Antibody variants against a HicA family toxin

The surface this antibody covers centres on a helix and the loop leading into it, with neighbouring strands alongside. It belongs to a bacterial addiction module toxin of the HicA family.

Target sequence: MTAKELRHILKAKGCVEVRQNGSHLMVRCGNCPTVIPVHAGEDIGPGLLRKIERQLEPCLGKGWLK

Starting antibody Fv: VH: QVQLVQSGAEVKKPGASVKVSCKASGYTFTDHDIHWVRQAPGQGLEWMGYIMIKVGLAKYHQNFKDRVTMTRDTSISTAYMELSRLRSDDTAVYYCARASTDDDPSYALNYWGQGTTVTVSS VL: DIVMSQSPSSLSASVGDRVTITCKSSQSLSFPGRDVNFLAWYQQKPGKSPKLLIYWASNRASGVPDRFSGSGSGTDFTLTISSLQPEDFATYYCQQDAYSITFGQGTKLEIK

The predicted pose of the binder on its target:
Amino acid sequence: MTAKELRHILKAKGCVEVRQNGSHLMVRCGNCPTVIPVHAGEDIGPGLLRKIERQLEPCLGKGWLK
Amino acid sequence: QVQLVQSGAEVKKPGASVKVSCKASGYTFTDHDIHWVRQAPGQGLEWMGYIMIKVGLAKYHQNFKDRVTMTRDTSISTAYMELSRLRSDDTAVYYCARASTDDDPSYALNYWGQGTTVTVSS
Amino acid sequence: DIVMSQSPSSLSASVGDRVTITCKSSQSLSFPGRDVNFLAWYQQKPGKSPKLLIYWASNRASGVPDRFSGSGSGTDFTLTISSLQPEDFATYYCQQDAYSITFGQGTKLEIK
């Protein structure tokens, strides 16, 4: 999954892009923060993607990405 | 006891396709993702991609995306990897592996199939 | 792809020895706002499937003996075996999953 794909999903779920520090985009879904790598050409790996999914579960619900 | 049991060895000619199966047992098949990793003789491990079993969506490494298809049949708890337009450098052992989830949140590849040897020779 | 460079590529050691294997990634595997590194270690014996040893750089997987430990952060990681046992002679791989999964080239540990 690319950062562009994940950002689209998060925007559709009402999350806000807060700021970008270098290649790291800070996103907030209600009170749940996360950080997304936004390097062009690199997919978000399954391990990082699972960690992002779990960070946002308190606000977006279990399995929100699937 | 989680198990991943793979289909038997295959001998193929260049240009053919191979479809390897991976039958899961001992857990809820749709709750975990399945990864495919290969290993050429005497070489290291090479990740090919994975399938999100619950939704049937696959993601492939760039090197394989035009030749590989990953699917699953949830009615028989089985994942599949099909590699087309085989070349001699596709000779390898192909592994399926399950990602850890709720009991181990790391998403590490904590259970592996026994491997399927695919030999591509003219 | 993220390059994972292991060192050494092979080594010989005796039962009871302390062994250290290093892994360097071409990109940081830690991210702001997270307290984990997306780095795992696997053990593979000849003719067998890989076995998970360490996840998130330093956490032992279930059933892994205490003599295995992982350390490091960012780009530099270490697997240590504190007192080698006969069953520890194998090839060891580091692996990252912050990006499309890549493995190190492996480190073959042989009996001296």

Antibody residues are marked HC (heavy chain) or LC (light chain), and unmarked residues are the target's. Numbering runs sequentially along each chain. Each variant is compared with the parent, the best design so far. Every structure and outcome here is computed, and none is measured.

(1) Problem: Is predicted binding stronger or weaker with LC p.Tyr99Glu, in CDR-L3? Solution: Weaker. The tyrosine brushes the target from Glu42 to Pro46, whereas the variant has no reliably modelled complex. Glutamate removes a ring and brings negative charge near Glu42 and Asp43, and either change could be responsible. We keep the parent.

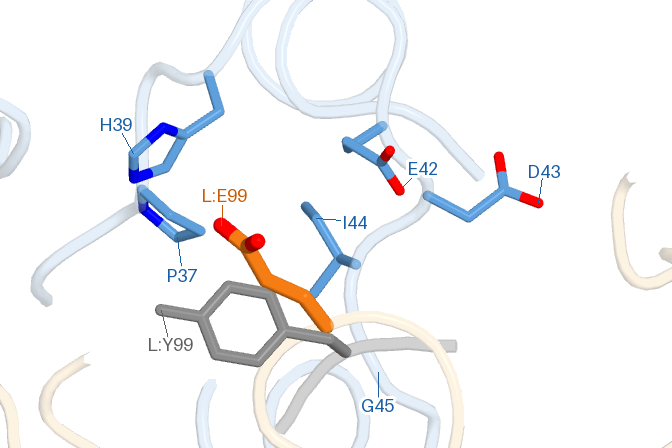
LC p.Tyr99Glu beside target Glu42, Asp43 and Ile44, with the old side chain gray, the new one orange and target residues blue. Only one of the repeated predictions is pictured each time, with dashes for its possible hydrogen bonds; only those that persist from model to model count as bonds in the text.

(2) Problem: What does HC p.Thr101Glu, in CDR-H3, do to binding? Solution: It is predicted to impair it, and we drop it. Threonine just reaches Arg50, so we might expect glutamate to form a salt bridge. Yet the variant cannot be placed with confidence, and the contacts do not explain the loss.

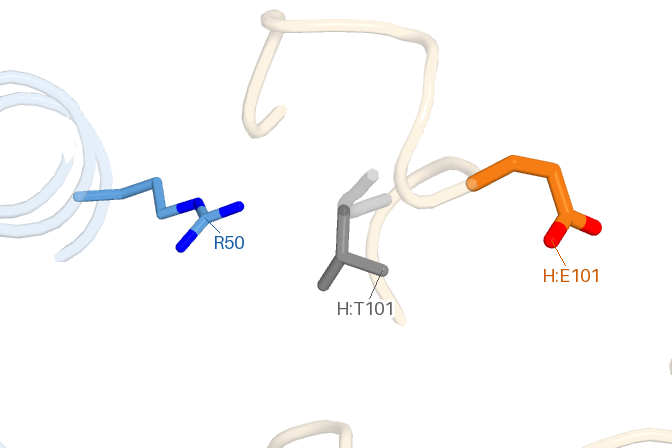
HC p.Thr101Glu, laid onto the parent's pose, beside target Arg50.

(3) Problem: Is LC p.Phe38Thr, in CDR-L1, likely to reinforce the interaction? Solution: No, it is predicted to undermine it severely. The ring rests against Gly47, Leu48 and Lys51 on the helix. Small, polar threonine probably cannot cover that patch, although the variant's geometry is uncertain. The phenylalanine stays.

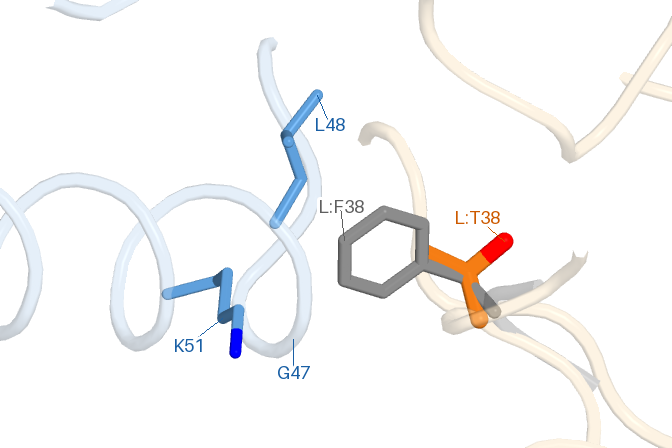
LC p.Phe38Thr, laid onto the parent's pose, with target Gly47, Leu48 and Lys51.

(4) Problem: Stronger or weaker: which describes binding after HC p.Tyr107Arg, in CDR-H3? Solution: Weaker, by prediction. The tyrosine lies against Pro46, Gly47 and Arg50, and no dependable pose emerges with arginine. Losing the aromatic face is a plausible cause, perhaps compounded by positive charge near Arg50. The parent stands.

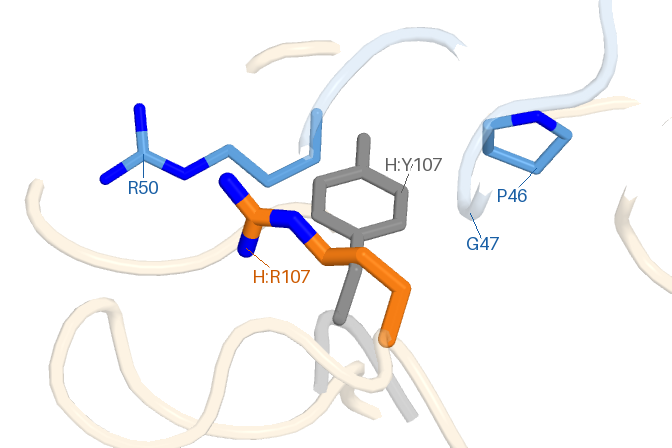
HC p.Tyr107Arg with target Pro46, Gly47 and Arg50.

(5) Problem: How does HC p.Asp33Phe, in CDR-H1, affect binding? Solution: It impairs computed binding and is set aside. The aspartate has no steady target contact in this parent, and the variant's placement is unresolved, so the contacts offer no explanation.

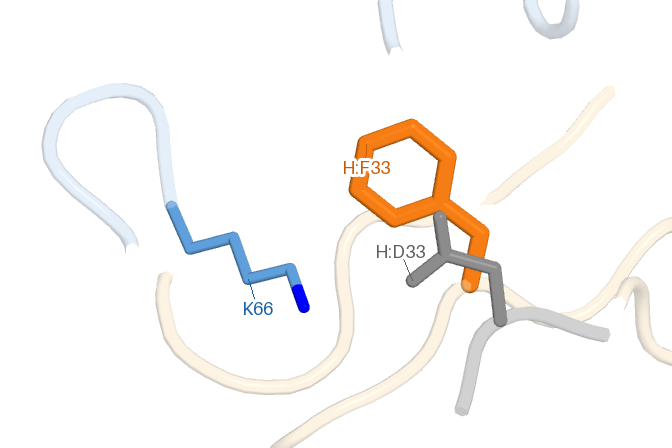
HC p.Asp33Phe with target Lys66.

(6) Problem: Should we expect HC p.Tyr107Leu to reinforce the interaction? Solution: No, the modelled interaction is undermined, and tyrosine stays. No trustworthy arrangement replaces the packing against Pro46, Gly47 and Arg50. Since leucine is uncharged and loses as arginine does, the missing ring is the likelier common cause.

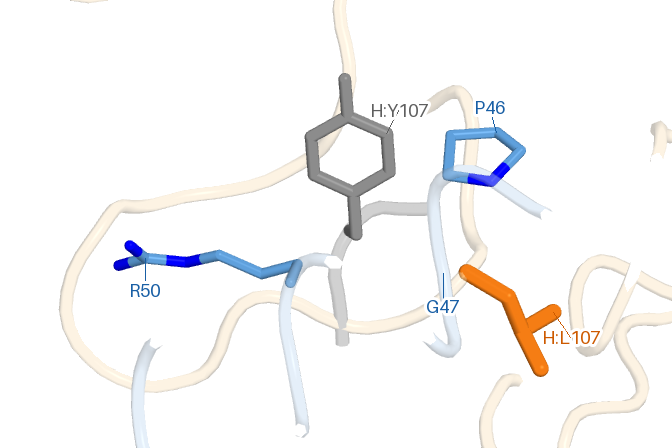
HC p.Tyr107Leu, laid onto the parent's pose, with target Pro46, Gly47 and Arg50.

(7) Problem: Does LC p.Tyr99Asp make binding stronger or weaker? Solution: Weaker, in the prediction, so the parent is retained. The light contact from Glu42 to Pro46 gives way to an uncertain pose. Like glutamate, aspartate trades a ring for an acid beside an acidic loop, apparently a poor exchange at either length.

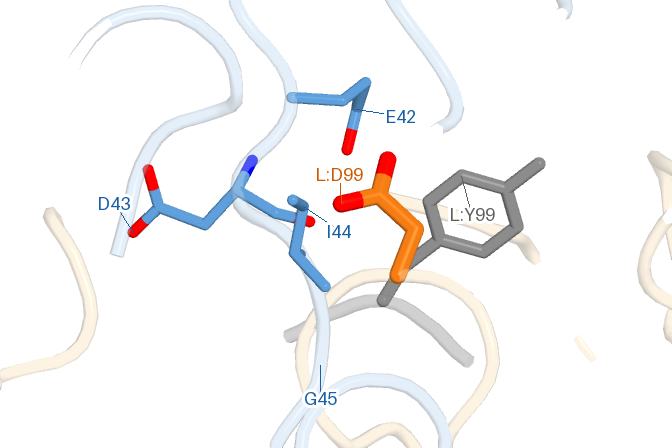
LC p.Tyr99Asp, laid onto the parent's pose, with target Glu42 through Gly45.

(8) Problem: What happens to binding with LC p.Gln27Arg, in CDR-L1? Solution: Predicted binding is enhanced. Glutamine makes no lasting contact, while arginine forms a salt bridge with Glu42. Its length and positive charge appear to suit the acidic loop. This variant becomes the parent.

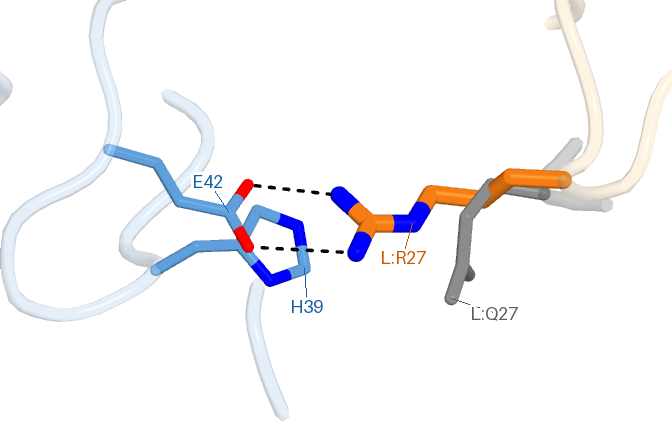
LC p.Gln27Arg with target His39 and Glu42.

(9) Problem: Is the interaction likely to be reinforced by HC p.Tyr50Ile, in CDR-H2? Solution: No, it is computed to be greatly undermined. The tyrosine presses against Pro46, and aromatic faces commonly pair well with proline rings. Branched isoleucine presumably cannot reproduce that fit, and it yields no convincing complex. We keep tyrosine.

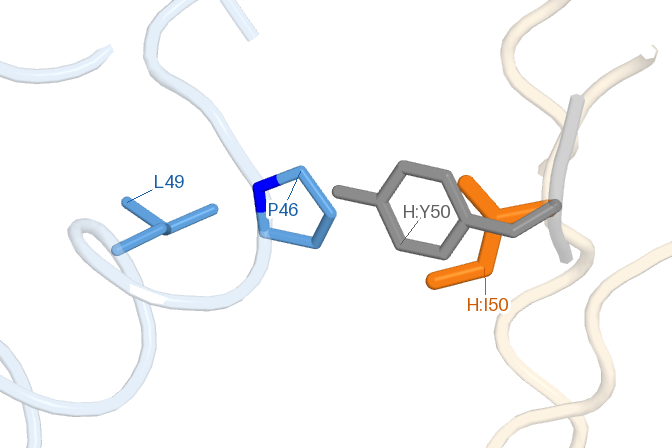
HC p.Tyr50Ile, laid onto the parent's pose, with target Pro46 and Leu49.

(10) Problem: Which word fits binding with HC p.Asp33Pro + HC p.Asp104Asn, in CDR-H1 and CDR-H3: stronger or weaker? Solution: Weaker, as modelled. In the current parent HC Asp33 forms a salt bridge with Lys66, which proline exchanges for packing against Arg50. HC residue 104 only grazes Arg54 either way. Elsewhere, packing is lost between HC Val55 and Lys66 and between LC Arg34 and Gln55. The broken salt bridge may matter, but we cannot separate the two mutations, and neither is kept.

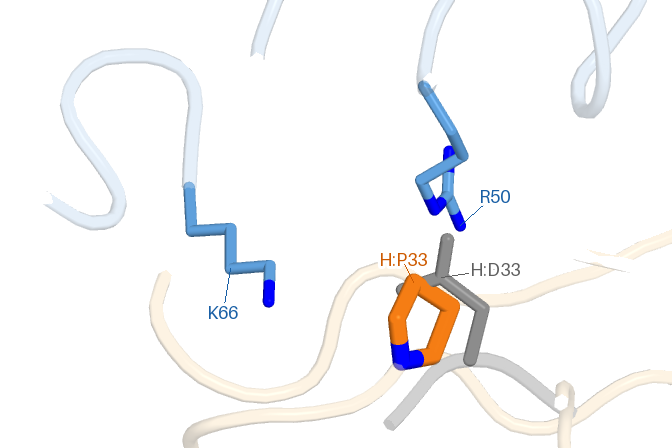
HC p.Asp33Pro with target Arg50 and Lys66.

(11) Problem: What does LC p.Asp97Ile + LC p.Tyr99Phe, both in CDR-L3, do to binding? Solution: It sharply impairs predicted binding, and the parent stands. LC Asp97 sits against Gly47 and makes backbone-to-backbone hydrogen bonds with Gly47 and Leu48, while LC Tyr99 skims the preceding loop and Pro46. The variant has no reliable pose. Isoleucine might distort the backbone that makes those bonds, or the tyrosine hydroxyl might be missed; this pair cannot tell us which.

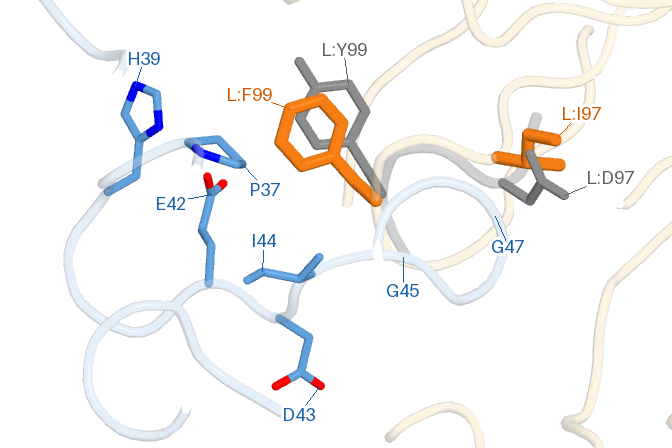
LC p.Asp97Ile + LC p.Tyr99Phe with target His39, Glu42, Asp43, Gly45 and Gly47.

(12) Problem: Is LC p.Tyr99Leu likely to reinforce the interaction? Solution: No, the prediction is much worse, and we discard it. Tyrosine touches His39, Glu42, Asp43, Gly45 and Pro46 only lightly, yet with leucine the complex is unresolved. Such faint contacts do not explain so large a loss. As neutral and acidic replacements both lose, the tyrosine itself may matter, perhaps by supporting the shape of CDR-L3.

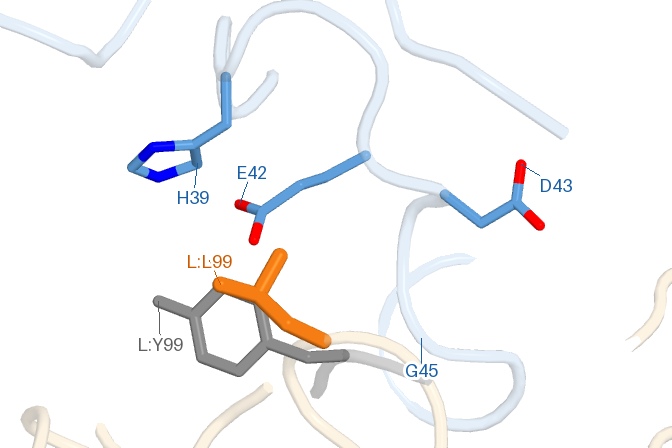
LC p.Tyr99Leu with target His39, Glu42, Asp43 and Gly45.

(13) Problem: Is binding stronger or weaker with HC p.Thr101Tyr? Solution: Stronger, by prediction. Where threonine scarcely meets Arg50, tyrosine packs against Arg50 and Lys66, hydrogen bonds to Glu53 and makes a backbone hydrogen bond to Arg54. A ring with a polar tip can meet both the hydrocarbon stems and the charged ends of such residues, which may be what glutamate lacks here. This variant becomes the parent.

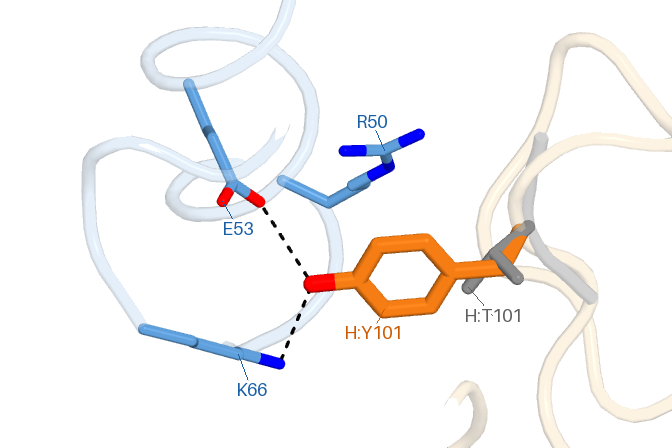
HC p.Thr101Tyr with target Arg50, Glu53 and Lys66.

(14) Problem: What effect does HC p.Tyr50Phe have on binding? Solution: It greatly impairs computed binding and is rejected. Only a hydroxyl is removed from the ring resting on Pro46, yet the antibody can no longer be placed confidently. Taken with the isoleucine result, this suggests that the whole tyrosine is needed, though the contacts reveal no target partner for its hydroxyl.

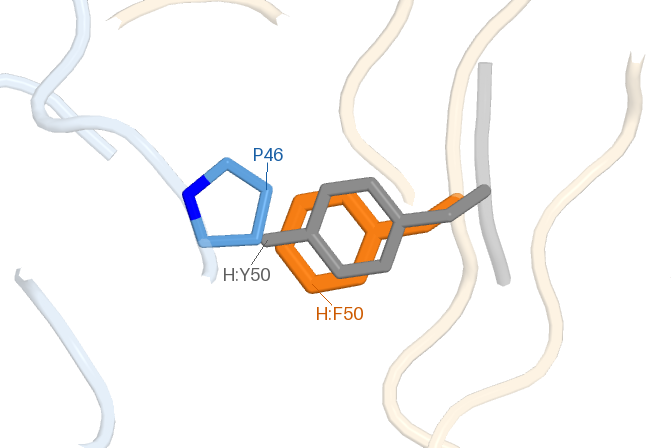
HC p.Tyr50Phe with target Pro46.

(15) Problem: Would HC p.Asp33Trp + HC p.Tyr107Ile be expected to reinforce the interaction? Solution: No, it is predicted to undermine it. Tryptophan packs against Pro46 and Leu49 in place of the Lys66 salt bridge, while isoleucine keeps none of the tyrosine's steady contacts with Pro46, Gly47 and Arg50. HC Lys54 gains packing against Lys66 and LC Ser100 a hydrogen bond to Asp43, but HC Tyr101 loses its bond to Glu53. Both mutated positions also fare worse when changed singly, so either could contribute. We keep the parent.

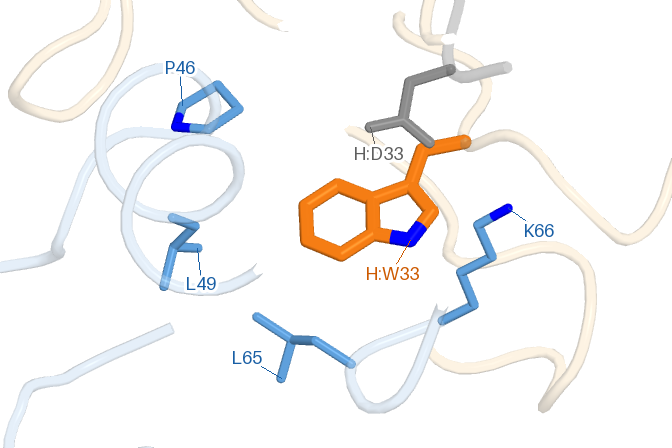
HC p.Asp33Trp with target Pro46, Leu49, Leu65 and Lys66.

(16) Problem: Stronger or weaker: what is your call for LC p.Arg27Lys? Solution: Modelled binding is weaker, so arginine stays. Lysine preserves the Glu42 salt bridge, and LC Tyr99 gains packing against Glu42. However, HC Met52 no longer packs against Lys66, nor LC Arg34 against Gln55. Charge alone seems insufficient; arginine's longer reach and broad guanidinium group may give better geometry.

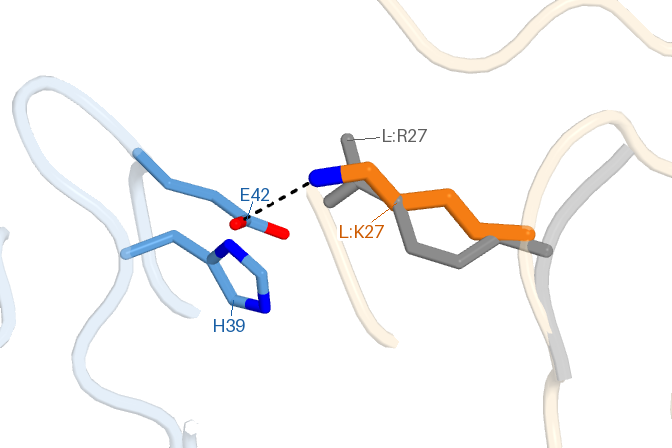
LC p.Arg27Lys with target His39 and Glu42.

(17) Problem: How does binding respond to HC p.Pro105Glu + LC p.Phe38Thr, in CDR-H3 and CDR-L1? Solution: It is predicted to be impaired. Glutamate turns a glancing contact with Arg54 into packing and a salt bridge, but threonine only skims Gly47 and Leu48 and loses Lys51. LC Val36 now meets Lys51 and LC Asp97 meets Pro46, while LC Arg34 leaves Leu48. Variant 3 points to the missing phenylalanine as the likely cause. The glutamate is untested alone, and neither mutation goes forward.

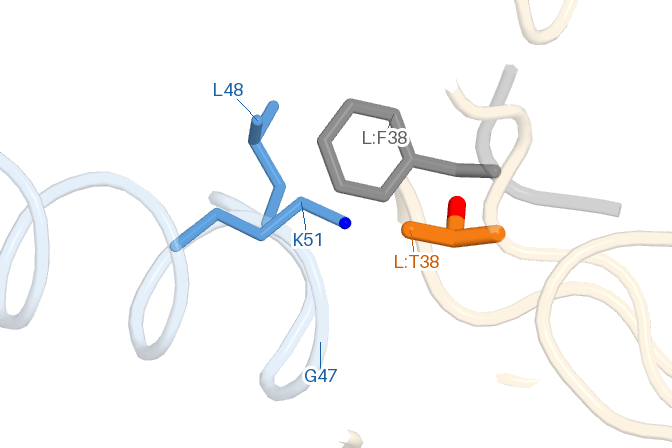
LC p.Phe38Thr with target Gly47, Leu48 and Lys51.

(18) Problem: Is LC p.Arg34Met + LC p.Ile101Val, in CDR-L1 and CDR-L3, likely to reinforce the interaction? Solution: Yes, the predicted gain is large, and both mutations are kept. Arginine hydrogen bonds to Thr34, Gln55 and the Val35 backbone, and packs against Leu48 and Gln55. Methionine gives up those bonds and nestles among Val35, Leu48, Lys51 and Gln55. Valine retains isoleucine's contact with Pro46. The gain comes even though HC Met52 and HC Tyr101 lose their packing against Lys66, and HC Tyr101 its bond to Glu53. A flexible nonpolar chain plausibly suits the patch around Val35 and Leu48, but neither mutation can be credited alone.

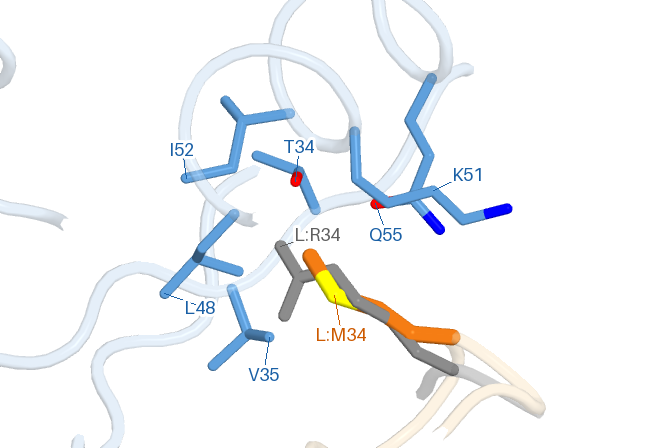
LC p.Arg34Met with target Thr34, Val35, Leu48, Lys51, Ile52 and Gln55.

The best design overall is variant 18, which carries HC p.Thr101Tyr + LC p.Gln27Arg + LC p.Arg34Met + LC p.Ile101Val. It is predicted to bind far better than the start, with a confidently modelled interface.

Final sequence: VH: QVQLVQSGAEVKKPGASVKVSCKASGYTFTDHDIHWVRQAPGQGLEWMGYIMIKVGLAKYHQNFKDRVTMTRDTSISTAYMELSRLRSDDTAVYYCARASYDDDPSYALNYWGQGTTVTVSS VL: DIVMSQSPSSLSASVGDRVTITCKSSRSLSFPGMDVNFLAWYQQKPGKSPKLLIYWASNRASGVPDRFSGSGSGTDFTLTISSLQPEDFATYYCQQDAYSVTFGQGTKLEIK

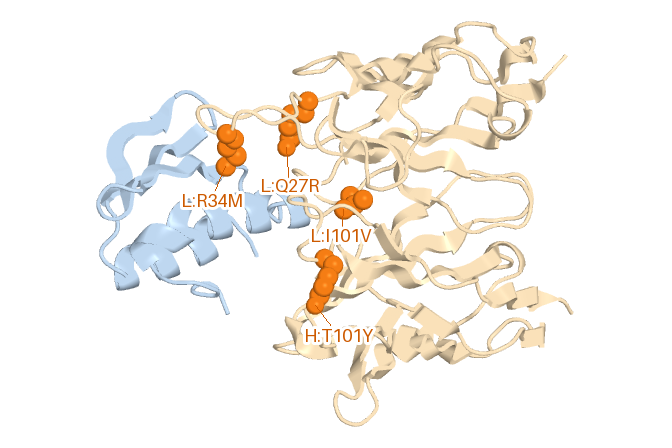
The whole final complex, with the target pale blue, the antibody pale orange and side chains that differ from the start as orange spheres.

What, then, does this target want? The predictions favor enclosing the start of its helix. HC His35, HC Tyr50, HC Tyr107 and LC Val101 surround Pro46, LC Phe38 covers Gly47, Leu48 and Lys51, and the backbones of LC Asp97 and LC Ala98 hydrogen bond to Gly45, Gly47 and Leu48. LC Phe31 and LC Pro32 extend the packing to His24.

Around that core, they favor arginine at LC 27 facing Glu42, and tyrosine at HC 101, although its initial contacts do not all persist. They also favor nonpolar methionine at LC 34 together with valine at LC 101.

They argue against removing the rings at HC 107 or LC 38, placing glutamate at HC 101, and replacing HC Asp33 or LC Tyr99, however modest their contacts look. Even conservative exchanges deserve caution, since phenylalanine at HC 50 and lysine at LC 27 both weaken predicted binding.